Client: A tyrosine on one strand of my target, the RNA chaperone Hfq from a Deltaproteobacteria bacterium, sits in the middle of the site my antibody Fv is modelled to cover.

The target sequence: MKKVETAGRAPIKLQEQFLNRMRRERIWVAVELTSGQRLFGHITGFDNFCVYLKGYGEEEHLIYKHSIAYITPAPEGEKGG

The starting Fv: VH: QVQLVQSGAEVKKPGSSVKVSCKASGGSSINSFISWVRQAPGQGLEWMGWIILISGLANYAQKFQGRVIITADESSNTAYMELNSLKSEDTAVYYCAKNTFKGDKSSPEYYVLVMAIWGQGTMVTVSS VL: DIVLTQTPLSLPVSLGDQASISCRSSQSLLSSNGYNRLHWYLQKPGQSPKLLIYKASNRASGVPDRFSGSGSGTDFTLKISRVEAEDLGVYFCSQDLKASRITFGAGTKLELK

The two are predicted to dock like this:
Amino acid sequence: MKKVETAGRAPIKLQEQFLNRMRRERIWVAVELTSGQRLFGHITGFDNFCVYLKGYGEEEHLIYKHSIAYITPAPEGEKGG
Amino acid sequence: QVQLVQSGAEVKKPGSSVKVSCKASGGSSINSFISWVRQAPGQGLEWMGWIILISGLANYAQKFQGRVIITADESSNTAYMELNSLKSEDTAVYYCAKNTFKGDKSSPEYYVLVMAIWGQGTMVTVSS
Amino acid sequence: DIVLTQTPLSLPVSLGDQASISCRSSQSLLSSNGYNRLHWYLQKPGQSPKLLIYKASNRASGVPDRFSGSGSGTDFTLKISRVEAEDLGVYFCSQDLKASRITFGAGTKLELK
Repeated sequence: MKKVETAGRAPIKLQEQFLNRMRRERIWVAVELTSGQRLFGHITGFDNFCVYLKGYGEEEHLIYKHSIAYITPAPEGEKGG
Repeated sequence: QVQLVQSGAEVKKPGSSVKVSCKASGGSSINSFISWVRQAPGQGLEWMGWIILISGLANYAQKFQGRVIITADESSNTAYMELNSLKSEDTAVYYCAKNTFKGDKSSPEYYVLVMAIWGQGTMVTVSS
Repeated sequence: DIVLTQTPLSLPVSLGDQASISCRSSQSLLSSNGYNRLHWYLQKPGQSPKLLIYKASNRASGVPDRFSGSGSGTDFTLKISRVEAEDLGVYFCSQDLKASRITFGAGTKLELK
């Protein structure tokens, strides 16, 4: 987990707790990149450097944490809606 | 359905601080992504920052960096905005608003972030 | 920060008139996905702002079809085909190109002549 253009991050233990909660509870999330691009899906895994996100239609993303501005729960979008 | 209810009006002296609350009723804290926006009398809207309640992650507009602290209590689904070192120029109505991802019938990567639900506003008057 | 410039700042009208409000952005608001991240809010006297138009041209729930939004990139327009008394107030454009850098235009006051 990483804030936009910040020098610091949450400690690794706190990042893991948040990311694990999102993964375990299968919470639909929005991930905004530092570019402003937004991705939506479920977190399927993560390590010290990356977050794995599975979106609609089996679309998968490997996202480097340093490119993430924020991760927030979001209501699962209506497919086609 | 979700309603944002803010704390009452406040009168403050210069140099003091104010803390405004915003309780989100009728919704889940997991979906509470709250902005703070202020409006001085007769003026436009200024975005101050936001908070993601479930993580406690806050972000601030540059103008307010160092003076504003946005916090949350996930258990009560309440956000707080504290503004320090108040000046007369800080006299304004302070709104909270729920950020919502909106789109039409497409892939969700086309969703935009809008302030879809607004609190009633809290008047803060700073005078000596 | 992205500057949104609204014109006019004040728009006197008679009921039944067509009204047109402009919002110009200092940067393109067209996302890489081809959608414009420009929104309109209406603040009626004594009320909180309410979302009117999102994604340049999409009416929010409950917004009458006399409101229409158009434009792309840096130039956007809000039109009201026949102004009614309930439409009076201040119209703000806003952008969310990056969630950490949300800005508003200065507002356009729609008022009776």

Consultant: That is Tyr70. Every structure and every change in binding here is computed, not measured. Numbering runs sequentially along each chain. Binder residues carry VH or VL, and unlabelled ones are the target's. Each variant is compared with the parent, the best design so far.

Client: Would VH Ile30Trp + Glu109Leu + Leu113Gln hurt the grip on Hfq? VH Ile30 rests on Ile27 and Pro73, VH Glu109 lies near the like-charged Glu59, and VH Leu113 grazes Arg38 and Tyr70.

Consultant: Yes, predicted binding weakens greatly. No reliable bound structure emerges. The bulky tryptophan or polar glutamine may fit poorly, but the edits cannot be separated.

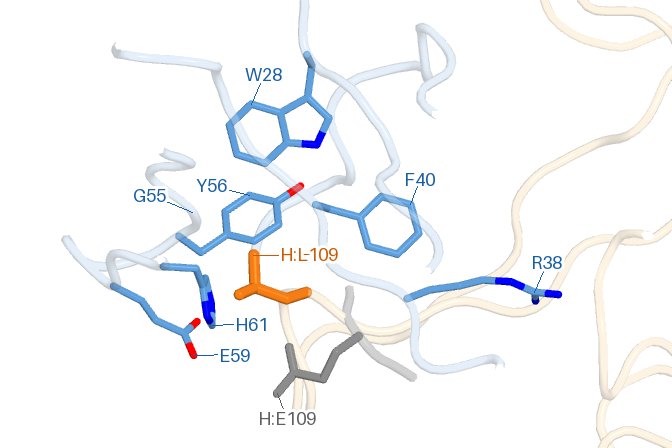
VH Glu109Leu overlaid on the parent's pose near Phe40, Tyr56 and Glu59, with the old side chain gray, the new one orange and target residues blue. Only one of the repeated predictions is pictured each time, with dashes for its possible hydrogen bonds; the description keeps to bonds found in a majority of the models.

Client: I'm tempted to drop VH Ile52Arg + Ile54Leu + Gly103Leu. In CDR-H2, VH Ile52 contacts Tyr70 and Thr72, and VH Ile54 contacts Arg21 and Pro73; VH Gly103 has no lasting contact. Would I miss a better binder?

Consultant: No, drop it; predicted binding declines steeply. The complex is too uncertain to read, though a long, charged arginine plausibly disrupts the packing against Tyr70.

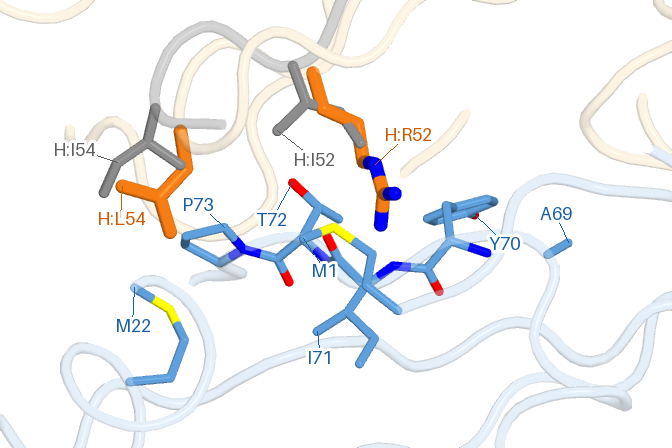
VH Ile52Arg and Ile54Leu overlaid on the parent's pose near Tyr70, Thr72 and Pro73.

Client: Is VH Phe33Lys + VL Ser100Pro expected to enhance or reduce affinity? VH Phe33 lies against Tyr70 and Thr72, while VL Ser100 makes no consistent contact.

Consultant: It is expected to reduce it sharply, with no dependable docking. Lysine may be costly to bury beside Tyr70, or proline may distort CDR-L3.

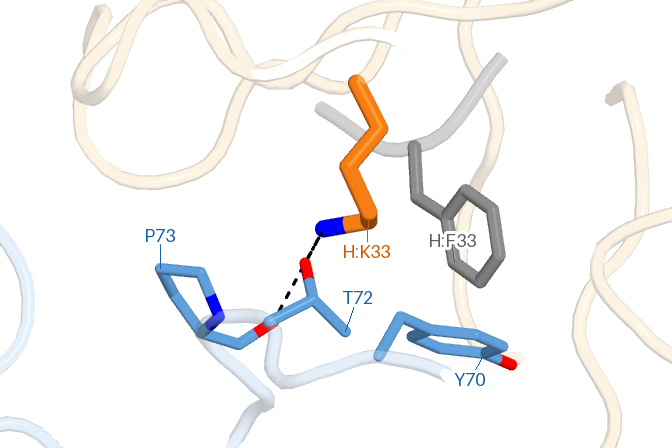
VH Phe33Lys beside Tyr70, Thr72 and Pro73.

Client: Is VH Tyr111Asn + Leu113Glu an upgrade? VH Tyr111 in CDR-H3 covers Phe40 and Gly77, and VH Leu113 brushes Arg38 and Tyr70.

Consultant: No, it is a large predicted downgrade, without a trustworthy pose. Both edits trade nonpolar surface for polar groups, which probably suits these aromatic neighbours poorly.

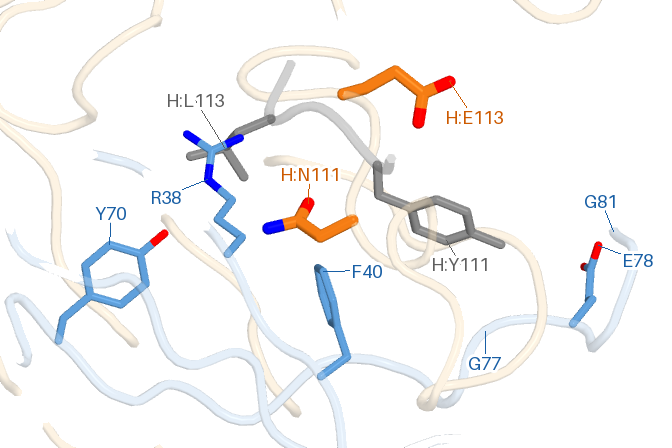
VH Tyr111Asn and Leu113Glu overlaid on the parent's pose near Arg38, Phe40 and Tyr70.

Client: Rate VH Asn31Asp + Asp104Thr + Tyr111His. VH Asn31 just reaches Pro75, VH Asp104 holds nothing steadily, and VH Tyr111 sits on Phe40 and Gly77.

Consultant: Most likely very harmful, and the predicted placement is unreliable. The smaller, more polar histidine may cover Phe40 less well, though its companions could be responsible.

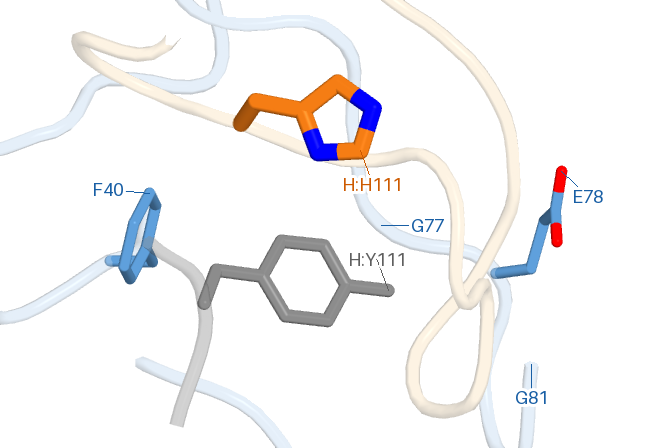
VH Tyr111His overlaid on the parent's pose near Phe40 and Gly77.

Client: Would VH Ile52Glu + Leu57Thr + Phe101Tyr loosen the hold? VH Ile52 and Leu57 both meet Tyr70, and VH Phe101 nestles among Ala30, Arg38, Phe40, Thr72 and Ala74.

Consultant: Yes, modelled binding falls a long way, leaving no credible complex. Making the surroundings of Tyr70 polar is a plausible cause, so this says little about tyrosine at VH 101.

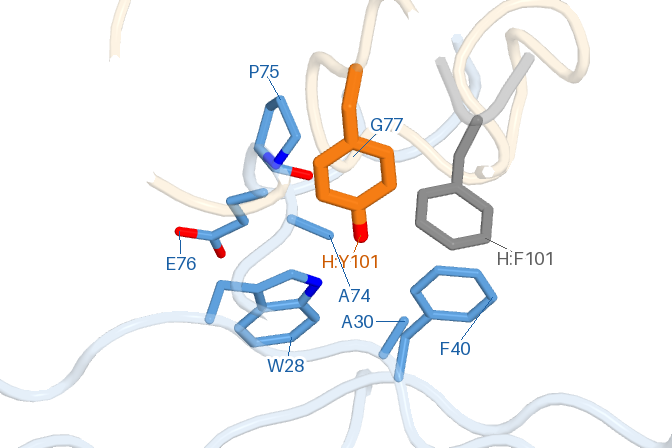
VH Phe101Tyr overlaid on the parent's pose near Ala30, Phe40 and Ala74.

Client: Would dropping VH Ile54Thr + Phe101Asp + Glu109Thr cost me a better binder? These replace the contact with Arg21 and Pro73, the ring beside Ala30 and Phe40, and the acid near Glu59, respectively.

Consultant: No, drop it; predicted binding is far weaker. There is no convincing pose, but a small, charged aspartate seems ill suited to the largely nonpolar hollow the ring fills.

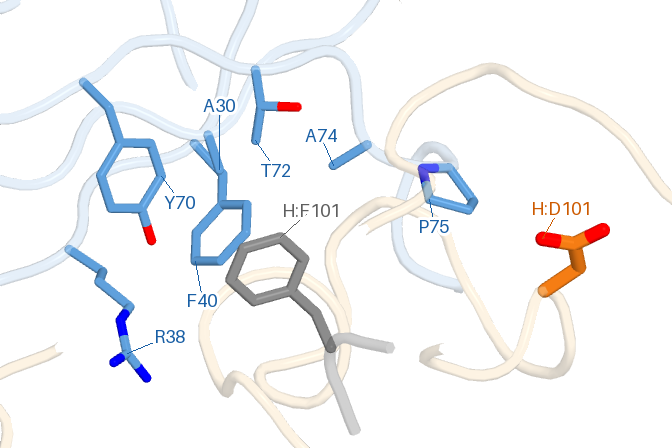
VH Phe101Asp overlaid on the parent's pose among Ala30, Arg38, Phe40 and Thr72.

Client: Should VH Phe33Ile + VL Arg37Leu + VL Leu97Ile enhance or reduce affinity? VH Phe33 touches Tyr70 and Thr72, VL Arg37 is near the like-charged Arg38, and VL Leu97 skims Gly36.

Consultant: It is expected to reduce it. VH Ile33 keeps Thr72 but loses Tyr70, VL Leu37 hardly reaches Arg38, and VL Ile97 still skims Gly36. Removing an apparent repulsion brings no net gain, and the contacts do not settle which edit costs most.

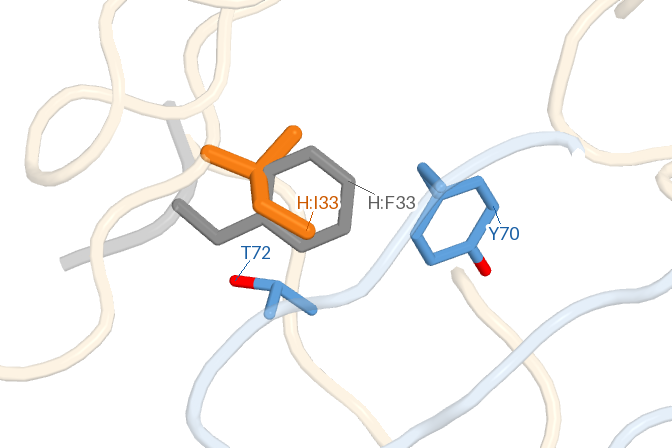
VH Phe33Ile beside Tyr70 and Thr72.

Client: Is VH Ile52Ser + VL Leu97His + VL Ser100Val an upgrade? VH Ile52 leans on Tyr70 and Thr72, VL Leu97 grazes Gly36, and VL Ser100 has no regular partner.

Consultant: No, the prediction is a severe downgrade with no settled pose. Arginine, glutamate and now serine at VH 52 all accompany large losses, suggesting a need for nonpolar bulk, although none comes alone.

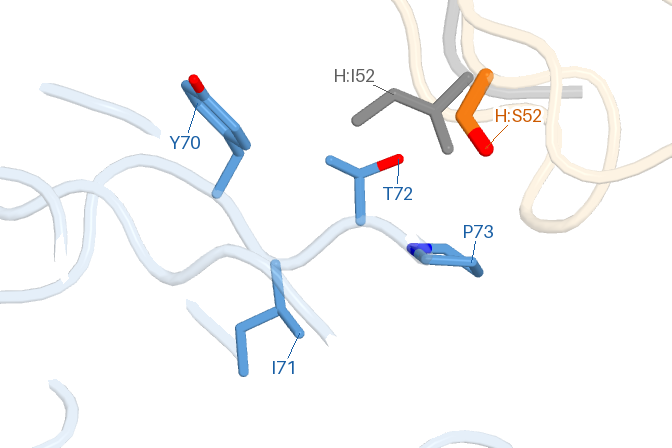
VH Ile52Ser overlaid on the parent's pose near Tyr70 and Thr72.

Client: Rate VH Phe33Met + VL Asp96Glu. VH Phe33 packs against Tyr70 and Thr72; VL Asp96 makes a salt bridge and a backbone hydrogen bond with Arg38.

Consultant: Beneficial, by the prediction, so this becomes the parent. The pose shifts. VH Met33 has no steady contact, and VL Glu96 keeps only the salt bridge. VH Phe101 gains Pro75 and VH Lys105 pairs backbones with Glu78, while VH Ile30 leaves Pro73 and VH Pro108 and Tyr111 leave Phe40. The longer acid or the flexible methionine may let CDR-H3 engage the target's tail. Evidently a ring at VH 33 is dispensable.

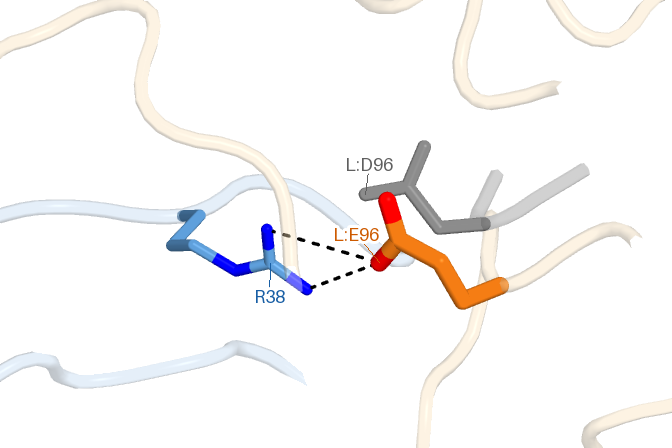
VL Asp96Glu beside Arg38.

Client: Would VH Phe101Trp + VH Ser106Lys + VL Lys98Leu hurt the grip? VH Phe101 fills its hollow, now including Pro75; VH Ser106 brushes Glu78, and VL Lys98 rests on Ser35.

Consultant: No, it is predicted to improve it, and all three edits carry forward. VH Trp101 keeps the packing and adds a hydrogen bond to the Pro73 backbone. VH Lys106 and VL Leu98 touch the target only lightly. VL Ser100 gains Tyr70, while VH Glu109 leaves Tyr56. The indole, a broad ring with a hydrogen-bond donor, is a plausible contributor, though not isolated.

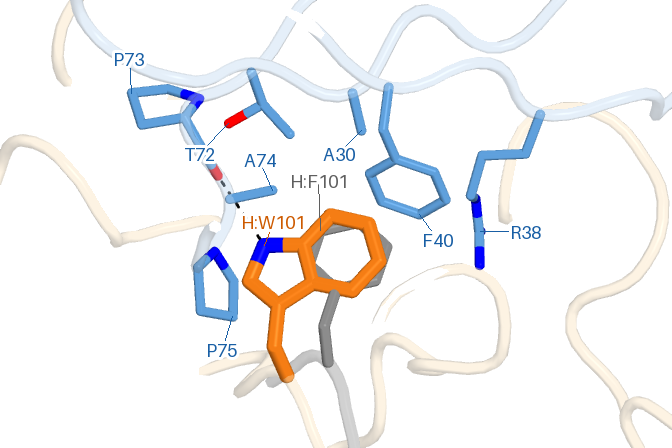
VH Phe101Trp among Ala30, Arg38, Phe40, Pro73 and Pro75.

Client: I'm inclined to drop VH Leu113His + VL Leu97Met + VL Ile102Arg. VH Leu113 grazes Arg38 and Tyr70, VL Leu97 grazes Glu32 and Gly36, and VL Ile102 has no stable contact. Would I miss anything?

Consultant: No, drop it; predicted binding declines. VH His113 and VL Met97 remain marginal contacts, and VL Arg102 brings positive charge near Arg38. VL Ala99 gains packing on Glu32, but VL Ser100 loses its hydrogen bond and packing with Tyr70, and VH Ile52 loses Thr72. Repulsion and a loosened hold around Tyr70 could both contribute.

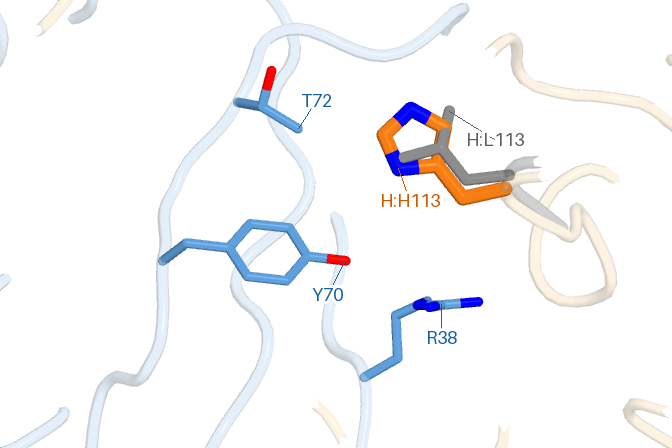
VH Leu113His near Arg38, Tyr70 and Thr72.

Client: Is VH Glu109Lys + VL Leu97Met expected to enhance or reduce affinity? VH Glu109 now forms a salt bridge with Lys79, and VL Leu97 lightly touches Glu32 and Gly36.

Consultant: It is expected to reduce it. VH Lys109 bridges to Glu59 instead and lies against Tyr56, and VL Ala99 gains Tyr70. However, VH Pro108 loses Glu76 and Lys79, and VL Ser100 loses its hydrogen bond to Tyr70. In this loop the new bridge may not repay those losses, or VL Met97, shared with the previous variant, may be the cost.

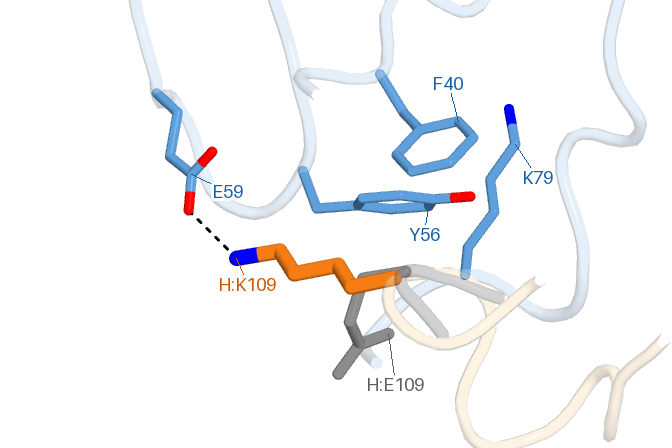
VH Glu109Lys near Phe40, Tyr56, Glu59 and Lys79.

Client: Is VH Ser32Phe + Pro108Gly + Leu113His an upgrade? VH Ser32 has no steady partner, VH Pro108 contacts Tyr56, Glu76, Gly77 and Lys79, and VH Leu113 skims Arg38 and Tyr70.

Consultant: No, it is a large predicted downgrade. The pose moves, neither VH Phe32 nor Gly108 holds the target, and VH His113 only brushes Arg38. The bridge from VH Glu109 to Lys79 goes, as does the hold of VL Ser100 on Tyr70. Here the proline's packing seems to be lost with nothing in return, and the other edits may add to that.

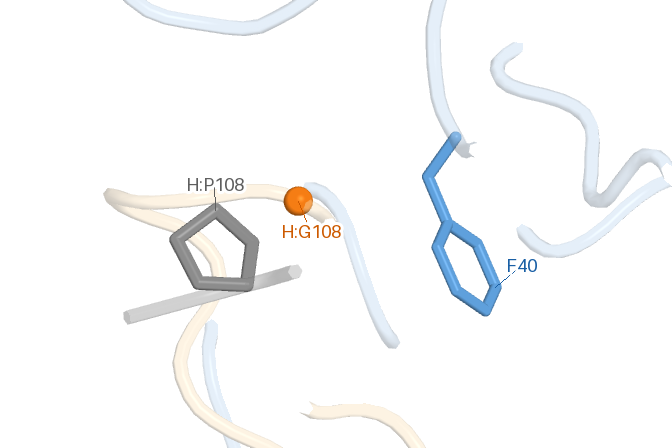
VH Pro108Gly near Phe40, with the parent laid onto the variant's pose.

Client: Rate VH Pro108Gly + Glu109Lys + Tyr110Ser. VH Pro108 lies against Tyr56 and the tail, VH Glu109 pairs with Lys79, and VH Tyr110 makes no lasting contact.

Consultant: Most likely beneficial, as modelled, and it becomes the parent. VH Gly108 forms backbone hydrogen bonds with Lys79 and Gly80. VH Lys109 bonds to the Gly80 backbone, packs against Phe40 and Tyr56, and bridges to Glu59. VH Ser110 stays clear, VH Tyr111 regains Phe40, and VH Ile30 loses Ile27. Glycine's flexibility and free backbone NH may let the loop pair with the tail while lysine reaches Glu59. Both appeared earlier in weaker variants, so context seems to matter.

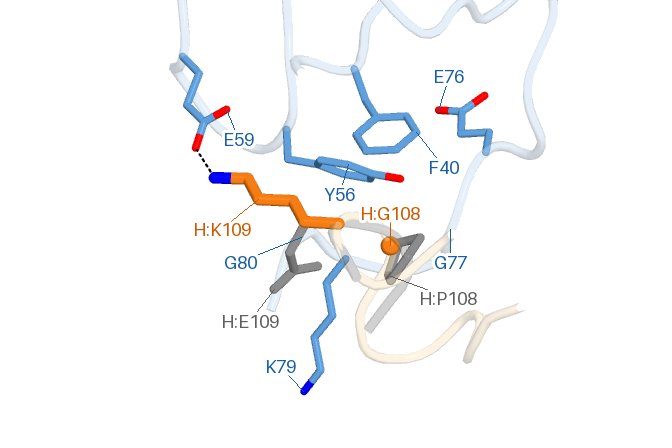
VH Pro108Gly and Glu109Lys near Phe40, Tyr56, Glu59, Lys79 and Gly80.

Client: Would VH Leu57Ala + VL Arg37Ile hurt the grip? VH Leu57 presses on Tyr70. VL Arg37, though near Arg38, now bridges to Glu32 and hydrogen-bonds to the Gly36 backbone.

Consultant: Yes, predicted binding weakens greatly. Neither new residue keeps a steady contact. VH Lys105 also loses its salt bridge to Glu78, VH Gly108 its bond to Gly80, and VH Lys109 its packing on Phe40. Alanine is probably too short to reach Tyr70, and isoleucine cannot replace arginine's polar bonds.

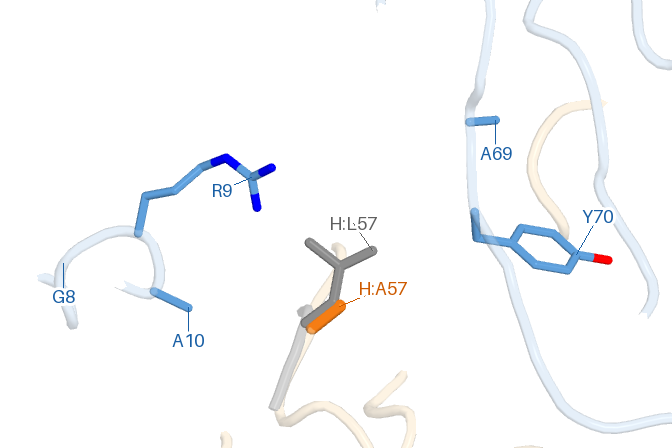
VH Leu57Ala near Ala69 and Tyr70.

Client: Which design comes out best?

Consultant: The one carrying VH Phe33Met + Phe101Trp + Ser106Lys + Pro108Gly + Glu109Lys + Tyr110Ser and VL Asp96Glu + Lys98Leu. It is predicted to bind far better than the start, with a confidently modelled interface.

Its sequence: VH: QVQLVQSGAEVKKPGSSVKVSCKASGGSSINSMISWVRQAPGQGLEWMGWIILISGLANYAQKFQGRVIITADESSNTAYMELNSLKSEDTAVYYCAKNTWKGDKKSGKSYVLVMAIWGQGTMVTVSS VL: DIVLTQTPLSLPVSLGDQASISCRSSQSLLSSNGYNRLHWYLQKPGQSPKLLIYKASNRASGVPDRFSGSGSGTDFTLKISRVEAEDLGVYFCSQELLASRITFGAGTKLELK

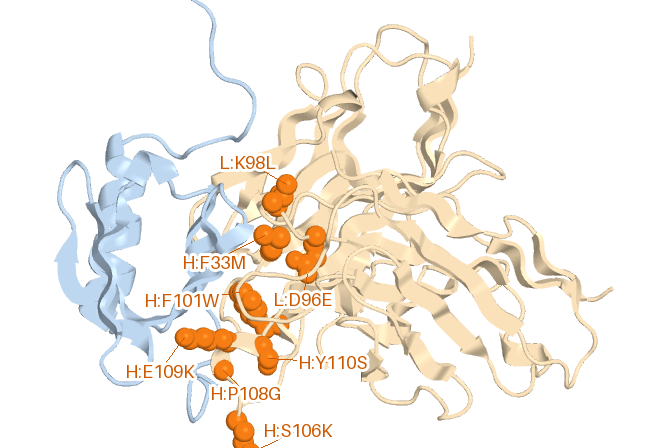
The whole final complex, with the target pale blue, the binder pale orange and side chains that differ from the start as orange spheres.

Client: So what does this target want?

Consultant: The predictions favor nonpolar side chains around Tyr70, from VH Met33, Trp50, Ile52 and Leu57, with a hydrogen bond from VL Ser100. They favor a large aromatic at VH 101 beside Ala30, Phe40 and Pro73, and tyrosine at VH 111 over Phe40. Charges do best with partners: VL Glu96 with Arg38, VL Arg37 with Glu32, VH Lys105 with Glu78, and VH Lys109 with Glu59, the last alongside VH Gly108 and Ser110.

They disfavor charged or small replacements around Tyr70, aspartate at VH 101, polar residues at VH 113, nonpolar ones at VL 37, and added positive charge near Arg38. Since every variant combines edits, each preference remains an inference.